# Questions about a small binder for ATP synthase subunit delta

The target is subunit delta of bacterial ATP synthase, possibly only one domain of it. This subunit helps hold the enzyme's catalytic head to its membrane-embedded part.

Target sequence: MKEMIVKRYVKALFENFGDDRLNDFLSSLNKISSLYGMEKFKTILQSPDVEKQTKEEFVLSCVDQKDKEVVNFIKLLSSNDRLLLIPNITKELQRRVSQRDNIYEGELISDWDISKEEVKKLENGFGKKFGATVKLNVSKGDYPGIKIAIDGLGVEASFSVDRLKAQITEHILKAI

Starting binder, 71 residues: SEELRELVKSFPFVFELLVPEEEMSDKEKELVKTMKEYAKTKDEKKEIELEKKMLKLLDEIEEDKARAANN

Here is the predicted structure of the unmutated complex.
């Protein structure tokens, strides 16, 4: 339901704008969407005591008023009481732009200090395997090895000596 | 198990991207070969045999690297 509404807005953006303008539009929406991480910003937009026009002006204050197309889009969302959907719309627009460009972002989680050279080797290898351009966002995490997920390609890969040894041992013991 | 088979499938692919074949030790090459054989095997007795071989190779590789780091 919410996802269908979001997809309809993103479809309309794709139907009305060329590729370069969509990239600029996405950049603007990313800036706005980052503000939704602030609790006070989100609380104002969720409040039933704040008038629609006041919420609209609040979001518009964060936008370059010369960017008529972004301004008009925000006004459209406001008229339908959908300003809270901006983060969801931004994420879906990003997904569609990445799919168009055959560029896929993934996550790499490791408790290791992974070099930029090593990350590049992994990006190139997964890109070649799946016929795409892959960008991996590295996070230091609680995984003893390397865990990779590229959601847009449906890819999960793990490289862990500790996990492998544990799984082998468990399986052998169960087979006794 | 499903997790074990997924780990064994992805491990050689990731490892080969990080470590060129000319830089692999003989034990590391044997480990990759064993993992690829395991991925093709449906026989339970062979699976356990290959799993024991993988475990031994992993332990030996870790020991070899520990000695090199201390030297």
């Amino acid at each position: 339901m919410k996802e269908m509404i979001v997809k309809r807005y993103v479809k309309a953006l794709f139907e009305n704008f060329g590729d370069d303008r969509l990239n600029d539009f996405l950049s603007s929406l990313n800036k706005i969407s980052s503000l939704y991480g602030m609790e006070k910003f989100k609380t104002i937009l969720q409040s039933p005591d704040v008038e629609k026009q006041t919420k609209e002006e609040f979001v518009l204050s964060c936008v370059d008023q010369k960017d008529k197309e972004v301004v008009n889009f925000i006004k459209l969302l406001s008229s339908n009481d959908r300003l809270l959907l901006i983060p969801n719309i931004t994420k879906e627009l990003q997904r569609r732009v990445s799919q168009r460009d055959n560029i896929y972002e993934g996550e790499l989680i490791s408790d290791w200090d992974i070099s930029k050279e090593e990350v590049k080797k992994l990006e190139n290898g997964f890109g070649k395997k799946f016929g795409a351009t892959v960008k991996l966002n590295v996070s230091k995490g609680d995984y003893p090895g390397i865990k990779i997920a590229i959601d847009g390609l449906g890819v999960e890969a793990s490289f862990s000596v500790d996990r492998l040894k544990a799984q082998i041992t468990e399986h052998i013991l169960k087979a006794i | 198990s499903e997790e074990l088979r997924e780990l064994v499938k992805s491990f050689p692919f990731v490892f080969e991207l990080l470590v060129p074949e000319e830089e692999m030790s003989d034990k590391e090459k044997e480990l990759v070969k064993t993992m690829k054989e395991y991925a093709k095997t449906k026989d339970e007795k062979k699976e356990i045999e290959l799993e024991k071989k993988m475990l031994k190779l992993l332990d030996e590789i870790e020991e070899d690297k520990a000695r090199a780091a201390n030297n």

What does the binder face? The site combines two target helices, one around Glu118 to Lys129 and one from Val161 to Ala175, with the strand residues Ala157 to Phe159 nearby. The binder meets it with its helices 1 and 3. Greasy residues of helix 1 cover Phe159, Leu122 and Leu164, while helix 3 lies along the target's last helix, where the binder's Asp59 and Glu62 pair with the target's Lys165.

How are effects judged? A prediction model supplies each structure and scores its interface, so poses and outcomes alike are computed, not measured. Each candidate is compared with the incumbent, the best design so far.

## 1. Positions 4, 14 and 52

Is binding better after Leu4→Met / Val14→Arg / Lys52→Arg, or not? Not. It's predicted to be far worse, and the starting design remains the incumbent. In that design, Leu4 covers the target's Gln167, Ile168 and His171, Val14 sits against Phe159, and Lys52 lies along Ile172. The candidate has no reliably predicted placement, so its new contacts can't be read. Val14→Arg is the sharpest change in character, putting a charge beside an aromatic ring, and may contribute, but the three mutations aren't separated.

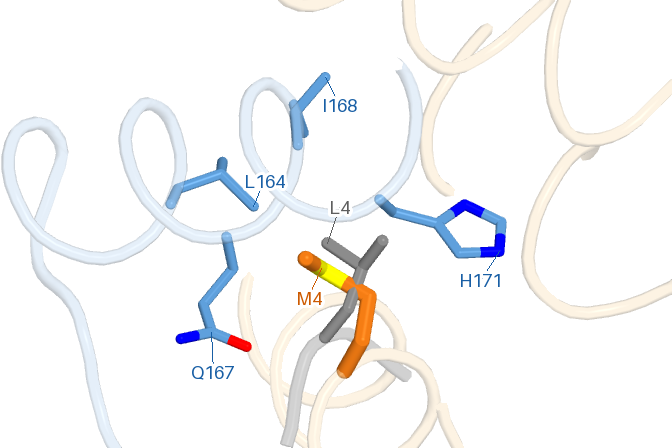
Close-up of Leu4→Met, laid onto the earlier design's pose, with the old side chain gray, the new one orange and the target's Leu164, Gln167, Ile168 and His171 blue. Throughout, dashed lines are the polar contacts of just the one model drawn; only those that persist from model to model count as bonds in the text.

## 2. Positions 11 and 18

Does Phe11→Ile / Leu18→Phe give this binder better affinity for the target than the incumbent has? No, far poorer affinity is predicted, and the incumbent stays. Its Phe11 touches the target's Phe159, Val161 and Leu164, and its Leu18 rests on Glu118 and Leu122. Again the model finds no dependable pose for the candidate. One mutation removes an aromatic ring and the other adds one, so a mismatch in size is a plausible cause, though neither can be singled out.

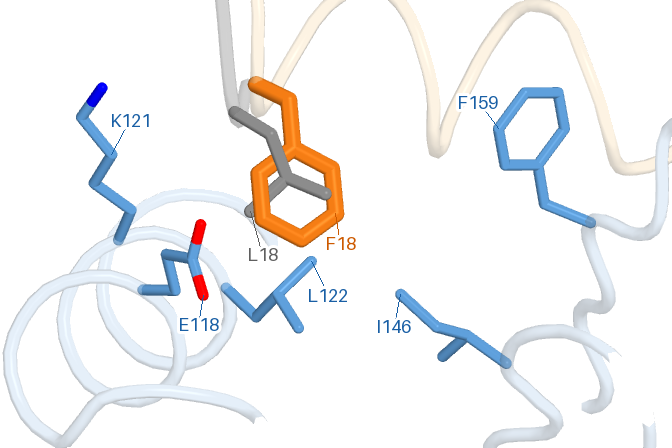
Close-up of Leu18→Phe with the target's Glu118, Lys121, Leu122, Ile146 and Phe159.

## 3. Positions 7 and 17

What is the expected binding outcome of Leu7→Lys / Leu17→Asn? Probably much diminished binding; the incumbent is kept. Leu7 touches the target's Ser158, Arg163, Leu164 and Gln167, whereas Lys7 keeps only Gln167, adding a hydrogen bond to it. Asn17 makes just faint contact where Leu17 covers Leu122 and Gly125. The binder's Glu3 also loses its salt bridge with Arg163. Two greasy side chains give way to polar ones, which probably weakens the contact, but the pair is tested only together.

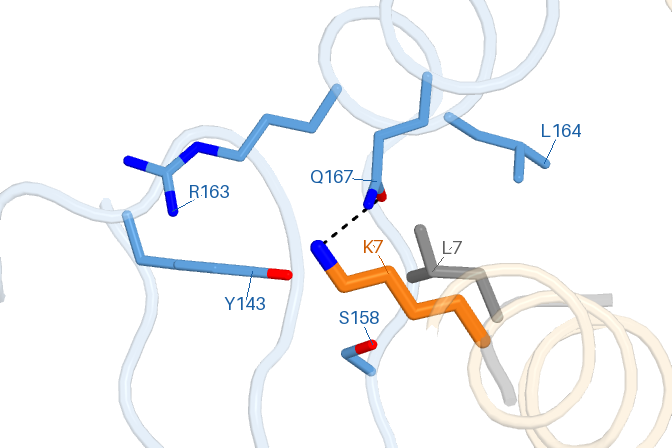
Close-up of Leu7→Lys with the target's Tyr143, Ser158, Arg163, Leu164 and Gln167.

## 4. Positions 7, 17 and 52

Would Leu7→Asn / Leu17→Thr / Lys52→Val make the binder better? Probably not; it looks worse, and the incumbent holds. Asn7 gains hydrogen bonds to the target's Ser158 and Gln167 but gives up Leu7's contact with Leu164. Thr17 still reaches Leu122 but no longer Gly125, and Val52 has only a weak touch on Ile172. The new hydrogen bonds apparently don't repay the lost greasy contact, though the share of each mutation is unknown.

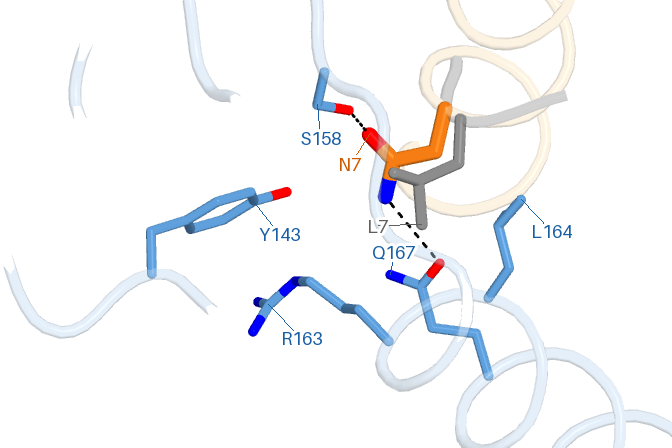
Close-up of Leu7→Asn with the target's Tyr143, Ser158, Arg163, Leu164 and Gln167.

## 5. Positions 17 and 48

Is it correct to say that the Leu17→Asn / Ile48→Leu variant outperforms the incumbent in binding the target? Incorrect; predicted performance is on par, so the incumbent is unchanged. Asn17 again leaves only slight contact with the target's Lys121, Leu122 and Gly125. On helix 3, Leu48 touches Ile172 as well as the Ala175 that Ile48 already meets. That added greasy contact may offset the loss at position 17, but the pair doesn't show whether it does.

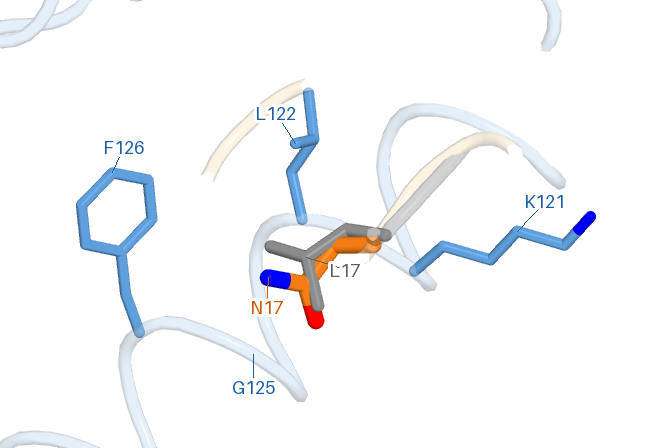
Close-up of Leu17→Asn with the target's Lys121, Leu122, Gly125 and Phe126.

## 6. Positions 13 and 51

Is binding better after Phe13→Glu / Glu51→Arg, or not? Not. It's predicted to be far worse, and the incumbent remains. There, Phe13 lies against the target's Phe126 and Lys129, while Glu51 hydrogen-bonds to His171 and also touches Ile172. The candidate's pose is too uncertain to show what replaces these contacts. Glu13 would lose the aromatic ring and Arg51 reverses a charge; either could hurt, and the result doesn't say which does.

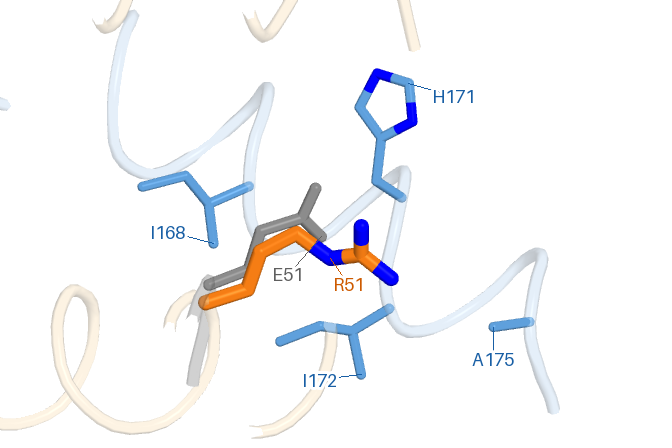
Close-up of Glu51→Arg with the target's Ile168, His171, Ile172 and Ala175.

## 7. Positions 10 and 12

Does Ser10→Glu / Pro12→Leu give this binder better affinity for the target than the incumbent has? Yes, better affinity is predicted, and both mutations carry forward in a new incumbent. Glu10 keeps what Ser10 had: contact with the target's Ala157 and a hydrogen bond to the backbone of Ser158. Position 12 has no steady target contact before or after. Phe11 gains Ser160, yet Glu3 loses its salt bridge with Arg163. These contacts don't clearly explain the gain, and the two mutations aren't separated.

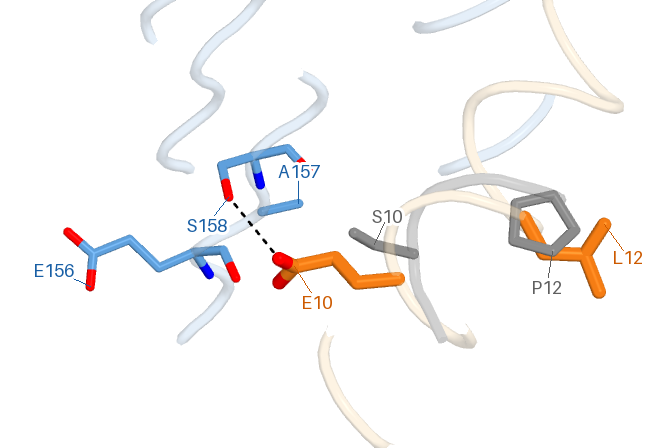
Close-up of Ser10→Glu and Pro12→Leu with the target's Glu156, Ala157 and Ser158.

## 8. Positions 15 and 18

What is the expected binding outcome of Phe15→Gln / Leu18→Phe? Probably much diminished binding, so the incumbent from the previous question stays. Gln15 still touches the target's Phe159, but as a polar chain in place of an aromatic one. Phe18 holds on to Glu118 and Leu122 and swaps Phe159 for Ile146. The contact list changes little, so the loss may lie in the quality of the greasy packing around Phe159.

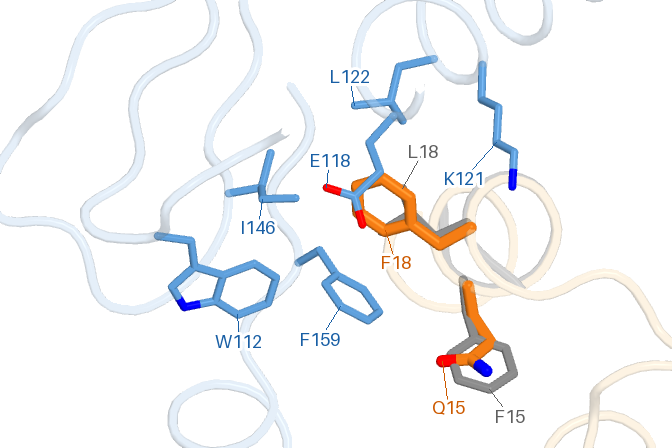
Close-up of Leu18→Phe and Phe15→Gln with the target's Trp112, Glu118, Lys121, Leu122, Ile146 and Phe159.

## 9. Positions 10 and 48

Would Glu10→Arg / Ile48→Ala make the binder better? Probably not; it looks far worse, and the incumbent stands. Arg10 has no steady target contact, so both the hydrogen bond to Ser158's backbone and the touch on Ala157 vanish. Ala48 is too short to keep Ile48's contact with Ala175, and neighboring Lys52 loses Ile172. Contact is lost on both helices, which fits the large drop without dividing the blame.

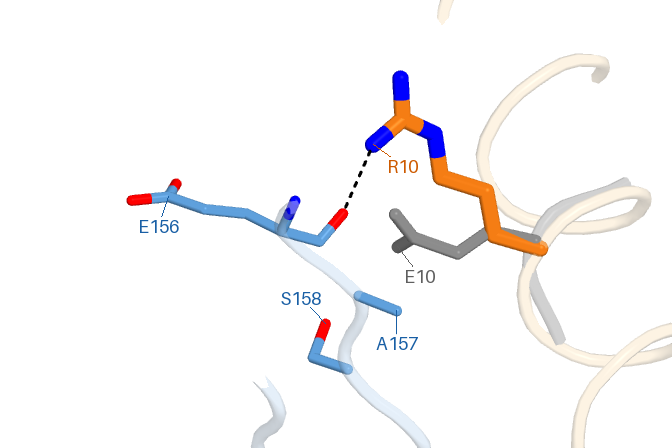
Close-up of Glu10→Arg with the target's Glu156, Ala157 and Ser158.

## 10. Positions 4 and 51

Is it correct to say that the Leu4→Tyr / Glu51→Arg variant outperforms the incumbent in binding the target? Incorrect; it is predicted to underperform by a wide margin, and the incumbent is retained. Tyr4 keeps the target's Gln167 and His171 but loses Ile168. Arg51 keeps its hydrogen bond to His171 but loses Ile172, and Ile48 and Lys52 also lose their contacts. Replacing an acid with a base on a target face that includes Lys165 may be unfavorable, though Tyr4 could matter as much.

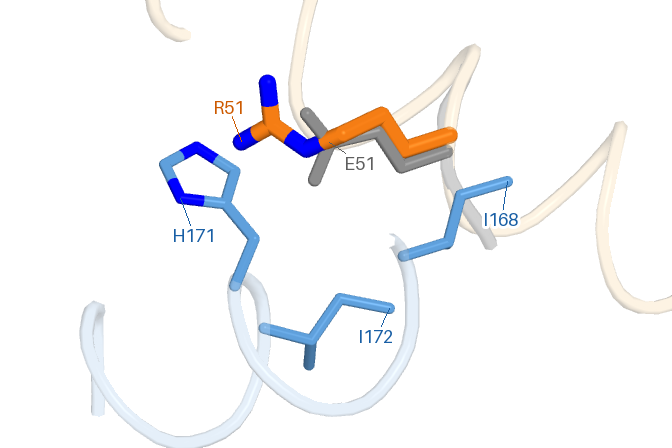
Close-up of Glu51→Arg with the target's Ile168, His171 and Ile172.

## 11. Positions 1, 55 and 58

Is binding better after Ser1→Thr / Leu55→Ser / Leu58→Glu, or not? Not. It's predicted to be far worse, and the incumbent goes on unchanged. Thr1 makes firmer contact with the target's His171 than Ser1 does. On helix 3, however, Ser55 gives up Lys165 for a marginal touch on Ile168, and Glu58 keeps Lys165 but loses Leu164. Two greasy residues become polar here, the likelier source of the loss.

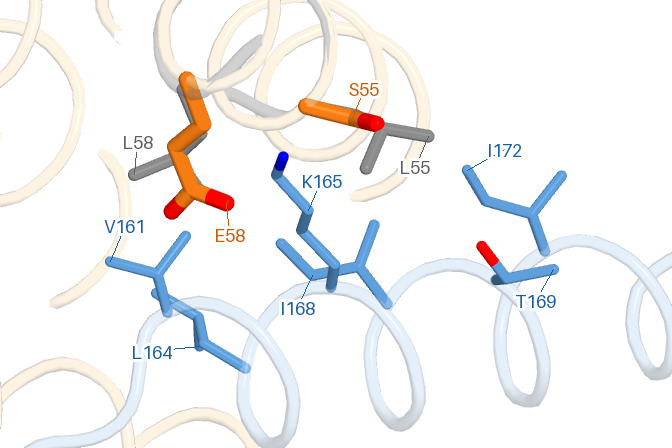
Close-up of Leu58→Glu and Leu55→Ser with the target's Val161, Leu164, Lys165, Ile168, Thr169 and Ile172.

## 12. Positions 10 and 51

Does Glu10→Arg / Glu51→Leu give this binder better affinity for the target than the incumbent has? No, far poorer affinity is predicted, and the incumbent stays in place. Arg10 still touches the target's Ala157 but loses the hydrogen bond to Ser158's backbone. Leu51 covers the same Ile168, His171 and Ile172 as Glu51, without the hydrogen bond to His171. Packing is thus largely preserved, so the lost polar contacts are the probable weakness, shared between the two positions.

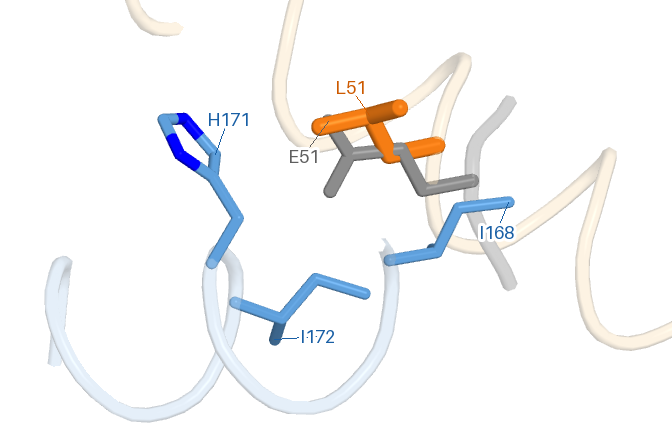
Close-up of Glu51→Leu with the target's Ile168, His171 and Ile172.

## 13. Positions 14, 48 and 61

What is the expected binding outcome of Val14→Ile / Ile48→Leu / Ile61→Val? Probably about unchanged binding, so the incumbent isn't replaced. Ile14 touches the target's Phe126 as well as Phe159. Leu48 exchanges Ala175 for Ile172, and position 61 has no steady target contact in either version. All three mutations swap one greasy side chain for another, which fits the even result.

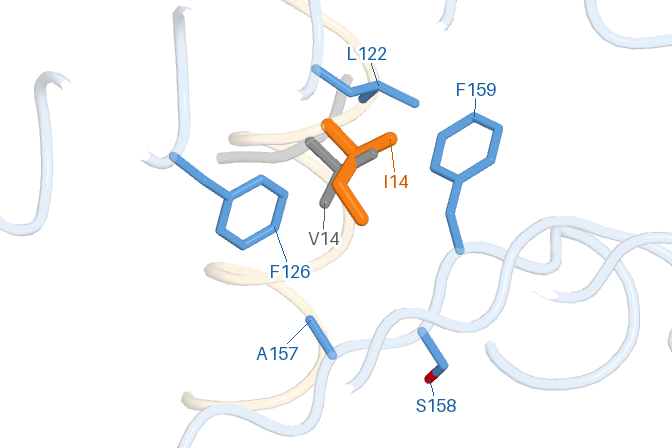
Close-up of Val14→Ile with the target's Leu122, Phe126, Ala157, Ser158 and Phe159.

## 14. Positions 17, 52 and 58

Would Leu17→Phe / Lys52→Gln / Leu58→Met make the binder better? Probably not; it looks far worse, and the incumbent persists. Phe17 keeps the target's Gly125 but loses Leu122. Gln52 only grazes Ile172, while Met58 holds both Leu164 and Lys165. Glu62 loses its contact with Val161. The bulkier ring at position 17 may fit poorly, but the test doesn't isolate it.

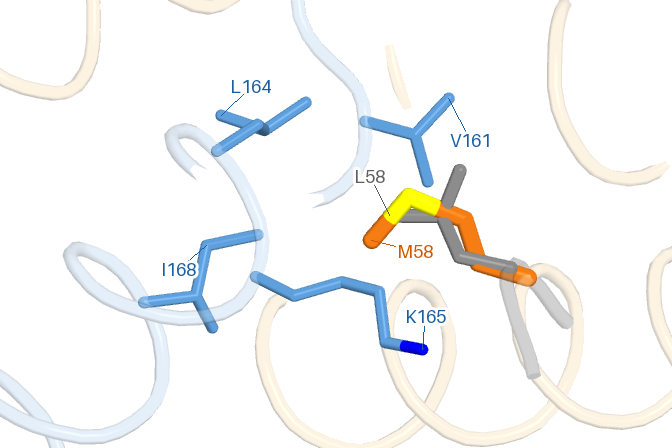
Close-up of Leu58→Met with the target's Val161, Leu164, Lys165 and Ile168.

## 15. Positions 10, 13 and 62

Is it correct to say that the Glu10→Val / Phe13→Leu / Glu62→Asn variant outperforms the incumbent in binding the target? Incorrect; it is predicted to underperform badly, and the incumbent remains. Val10 touches the target's Ala157 and Ser158 but can't keep the side-chain hydrogen bond. Leu13 meets the same Phe126 and Lys129 without an aromatic ring. Asn62 has no steady contact, ending the salt bridge with Lys165. Losing two acids probably costs polar contacts, though all three mutations may contribute.

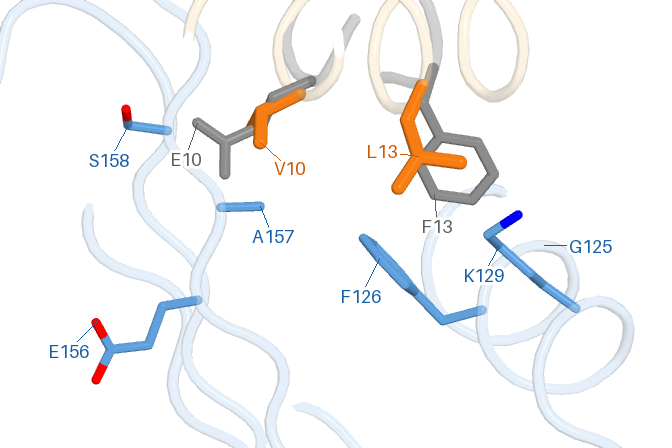
Close-up of Glu10→Val and Phe13→Leu with the target's Gly125, Phe126, Lys129, Glu156, Ala157 and Ser158.

## 16. Positions 17 and 18

Is binding better after Leu17→Phe / Leu18→Ile, or not? Not. It's predicted to be far worse, and the incumbent is kept. Phe17 still covers the target's Leu122 and Gly125. Ile18 keeps Phe159 but trades Glu118 and Leu122 for Ile146, and Glu10 loses its hydrogen bond to Ser158's backbone. Both new side chains are greasy, so shape rather than polarity is the likelier problem.

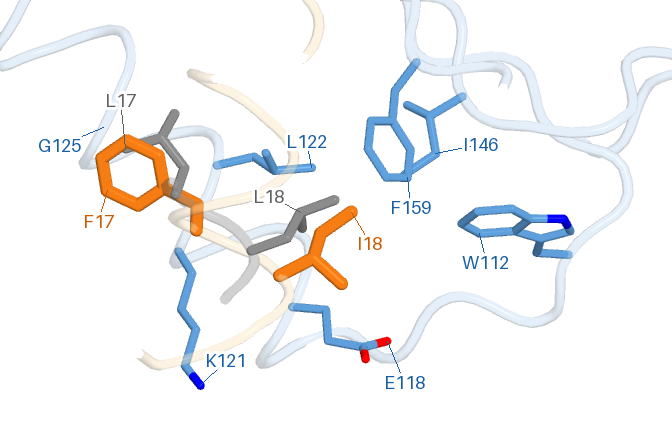
Close-up of Leu18→Ile and Leu17→Phe with the target's Trp112, Glu118, Lys121, Leu122, Gly125, Ile146 and Phe159.

## 17. Positions 15, 18 and 62

Does Phe15→Ile / Leu18→Ile / Glu62→Gln give this binder better affinity for the target than the incumbent has? No, far poorer affinity is predicted, and the incumbent stays. Ile15 still touches the target's Phe159, now without an aromatic ring. Ile18 keeps Glu118 and Leu122 but loses Phe159. Gln62 replaces the salt bridge to Lys165 with hydrogen bonds to Asp162 and Lys165. Losing the ring and the negative charge may both matter; the trio doesn't rank them.

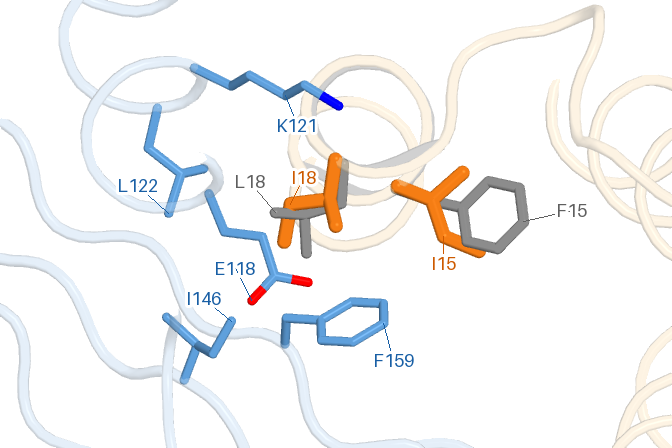
Close-up of Leu18→Ile and Phe15→Ile with the target's Glu118, Lys121, Leu122, Ile146 and Phe159.

## 18. Positions 7, 14 and 46

What is the expected binding outcome of Leu7→Lys / Val14→Ile / Lys46→Arg? Probably improved binding, and all three mutations enter a new incumbent. Lys7 keeps the target's Gln167 but gives up Leu164, which Leu58 also loses. Ile14 adds Phe126 to Phe159, and position 46 has no steady target contact in either form. The larger greasy chain at 14 may help, but the same mutation came out about even in another combination, so the contacts leave the gain partly unexplained.

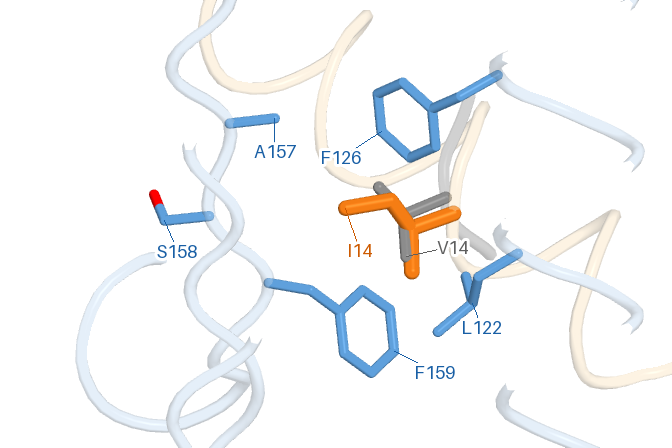
Close-up of Val14→Ile with the target's Leu122, Phe126, Ala157, Ser158 and Phe159.

## Which design comes out best?

The last incumbent does. It carries Leu7→Lys, Ser10→Glu, Pro12→Leu, Val14→Ile and Lys46→Arg, and is predicted to bind far better than the starting design, with a confidently modelled interface.

Final binder: SEELREKVKEFLFIFELLVPEEEMSDKEKELVKTMKEYAKTKDEKREIELEKKMLKLLDEIEEDKARAANN

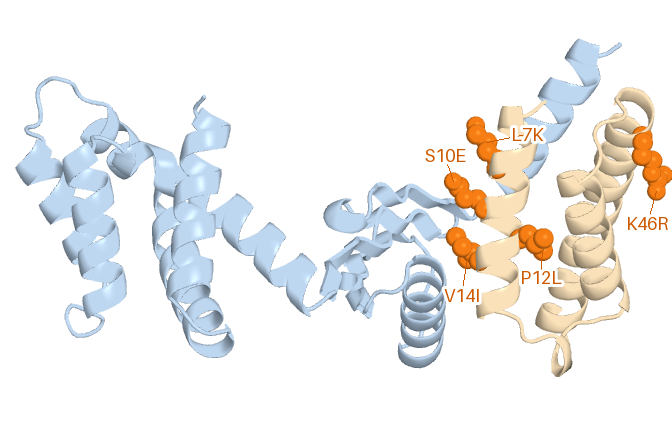
The whole final complex, target pale blue and binder pale orange, with the side chains that differ from the start as orange spheres.

## What does this target want from a binder?

On helix 1, the predictions favor keeping Phe11, Phe13 and Phe15 aromatic against the target's Phe159, Phe126 and their neighbors. Leu18 is best left alone: Phe and Ile there appear only in far worse combinations. Leu17 is less clear, since Asn is tolerated in one pairing, but Phe does badly in both of its tests. Position 14 suits a greasy side chain, Val or Ile.

Position 10 favors an acid that can hydrogen-bond to Ser158's backbone; Arg and Val come only with large losses. Position 7 is open: Lys belongs to both a far worse candidate and the best one, so its neighbors seem to matter.

On helix 3, the predictions favor Glu51 near His171, Asp59 and Glu62 beside Lys165, and greasy residues at 55 and 58. Position 48 accepts Ile or Leu, while Ala appears only in a far worse pair. Lys52 is best kept, as every replacement sits in a losing combination.

What should be avoided? Mainly polar swaps in the greasy patches, and loss of the acids facing His171 and Lys165. Most of these mutations were tested together, so each lesson is a lead to be checked singly, not a settled rule.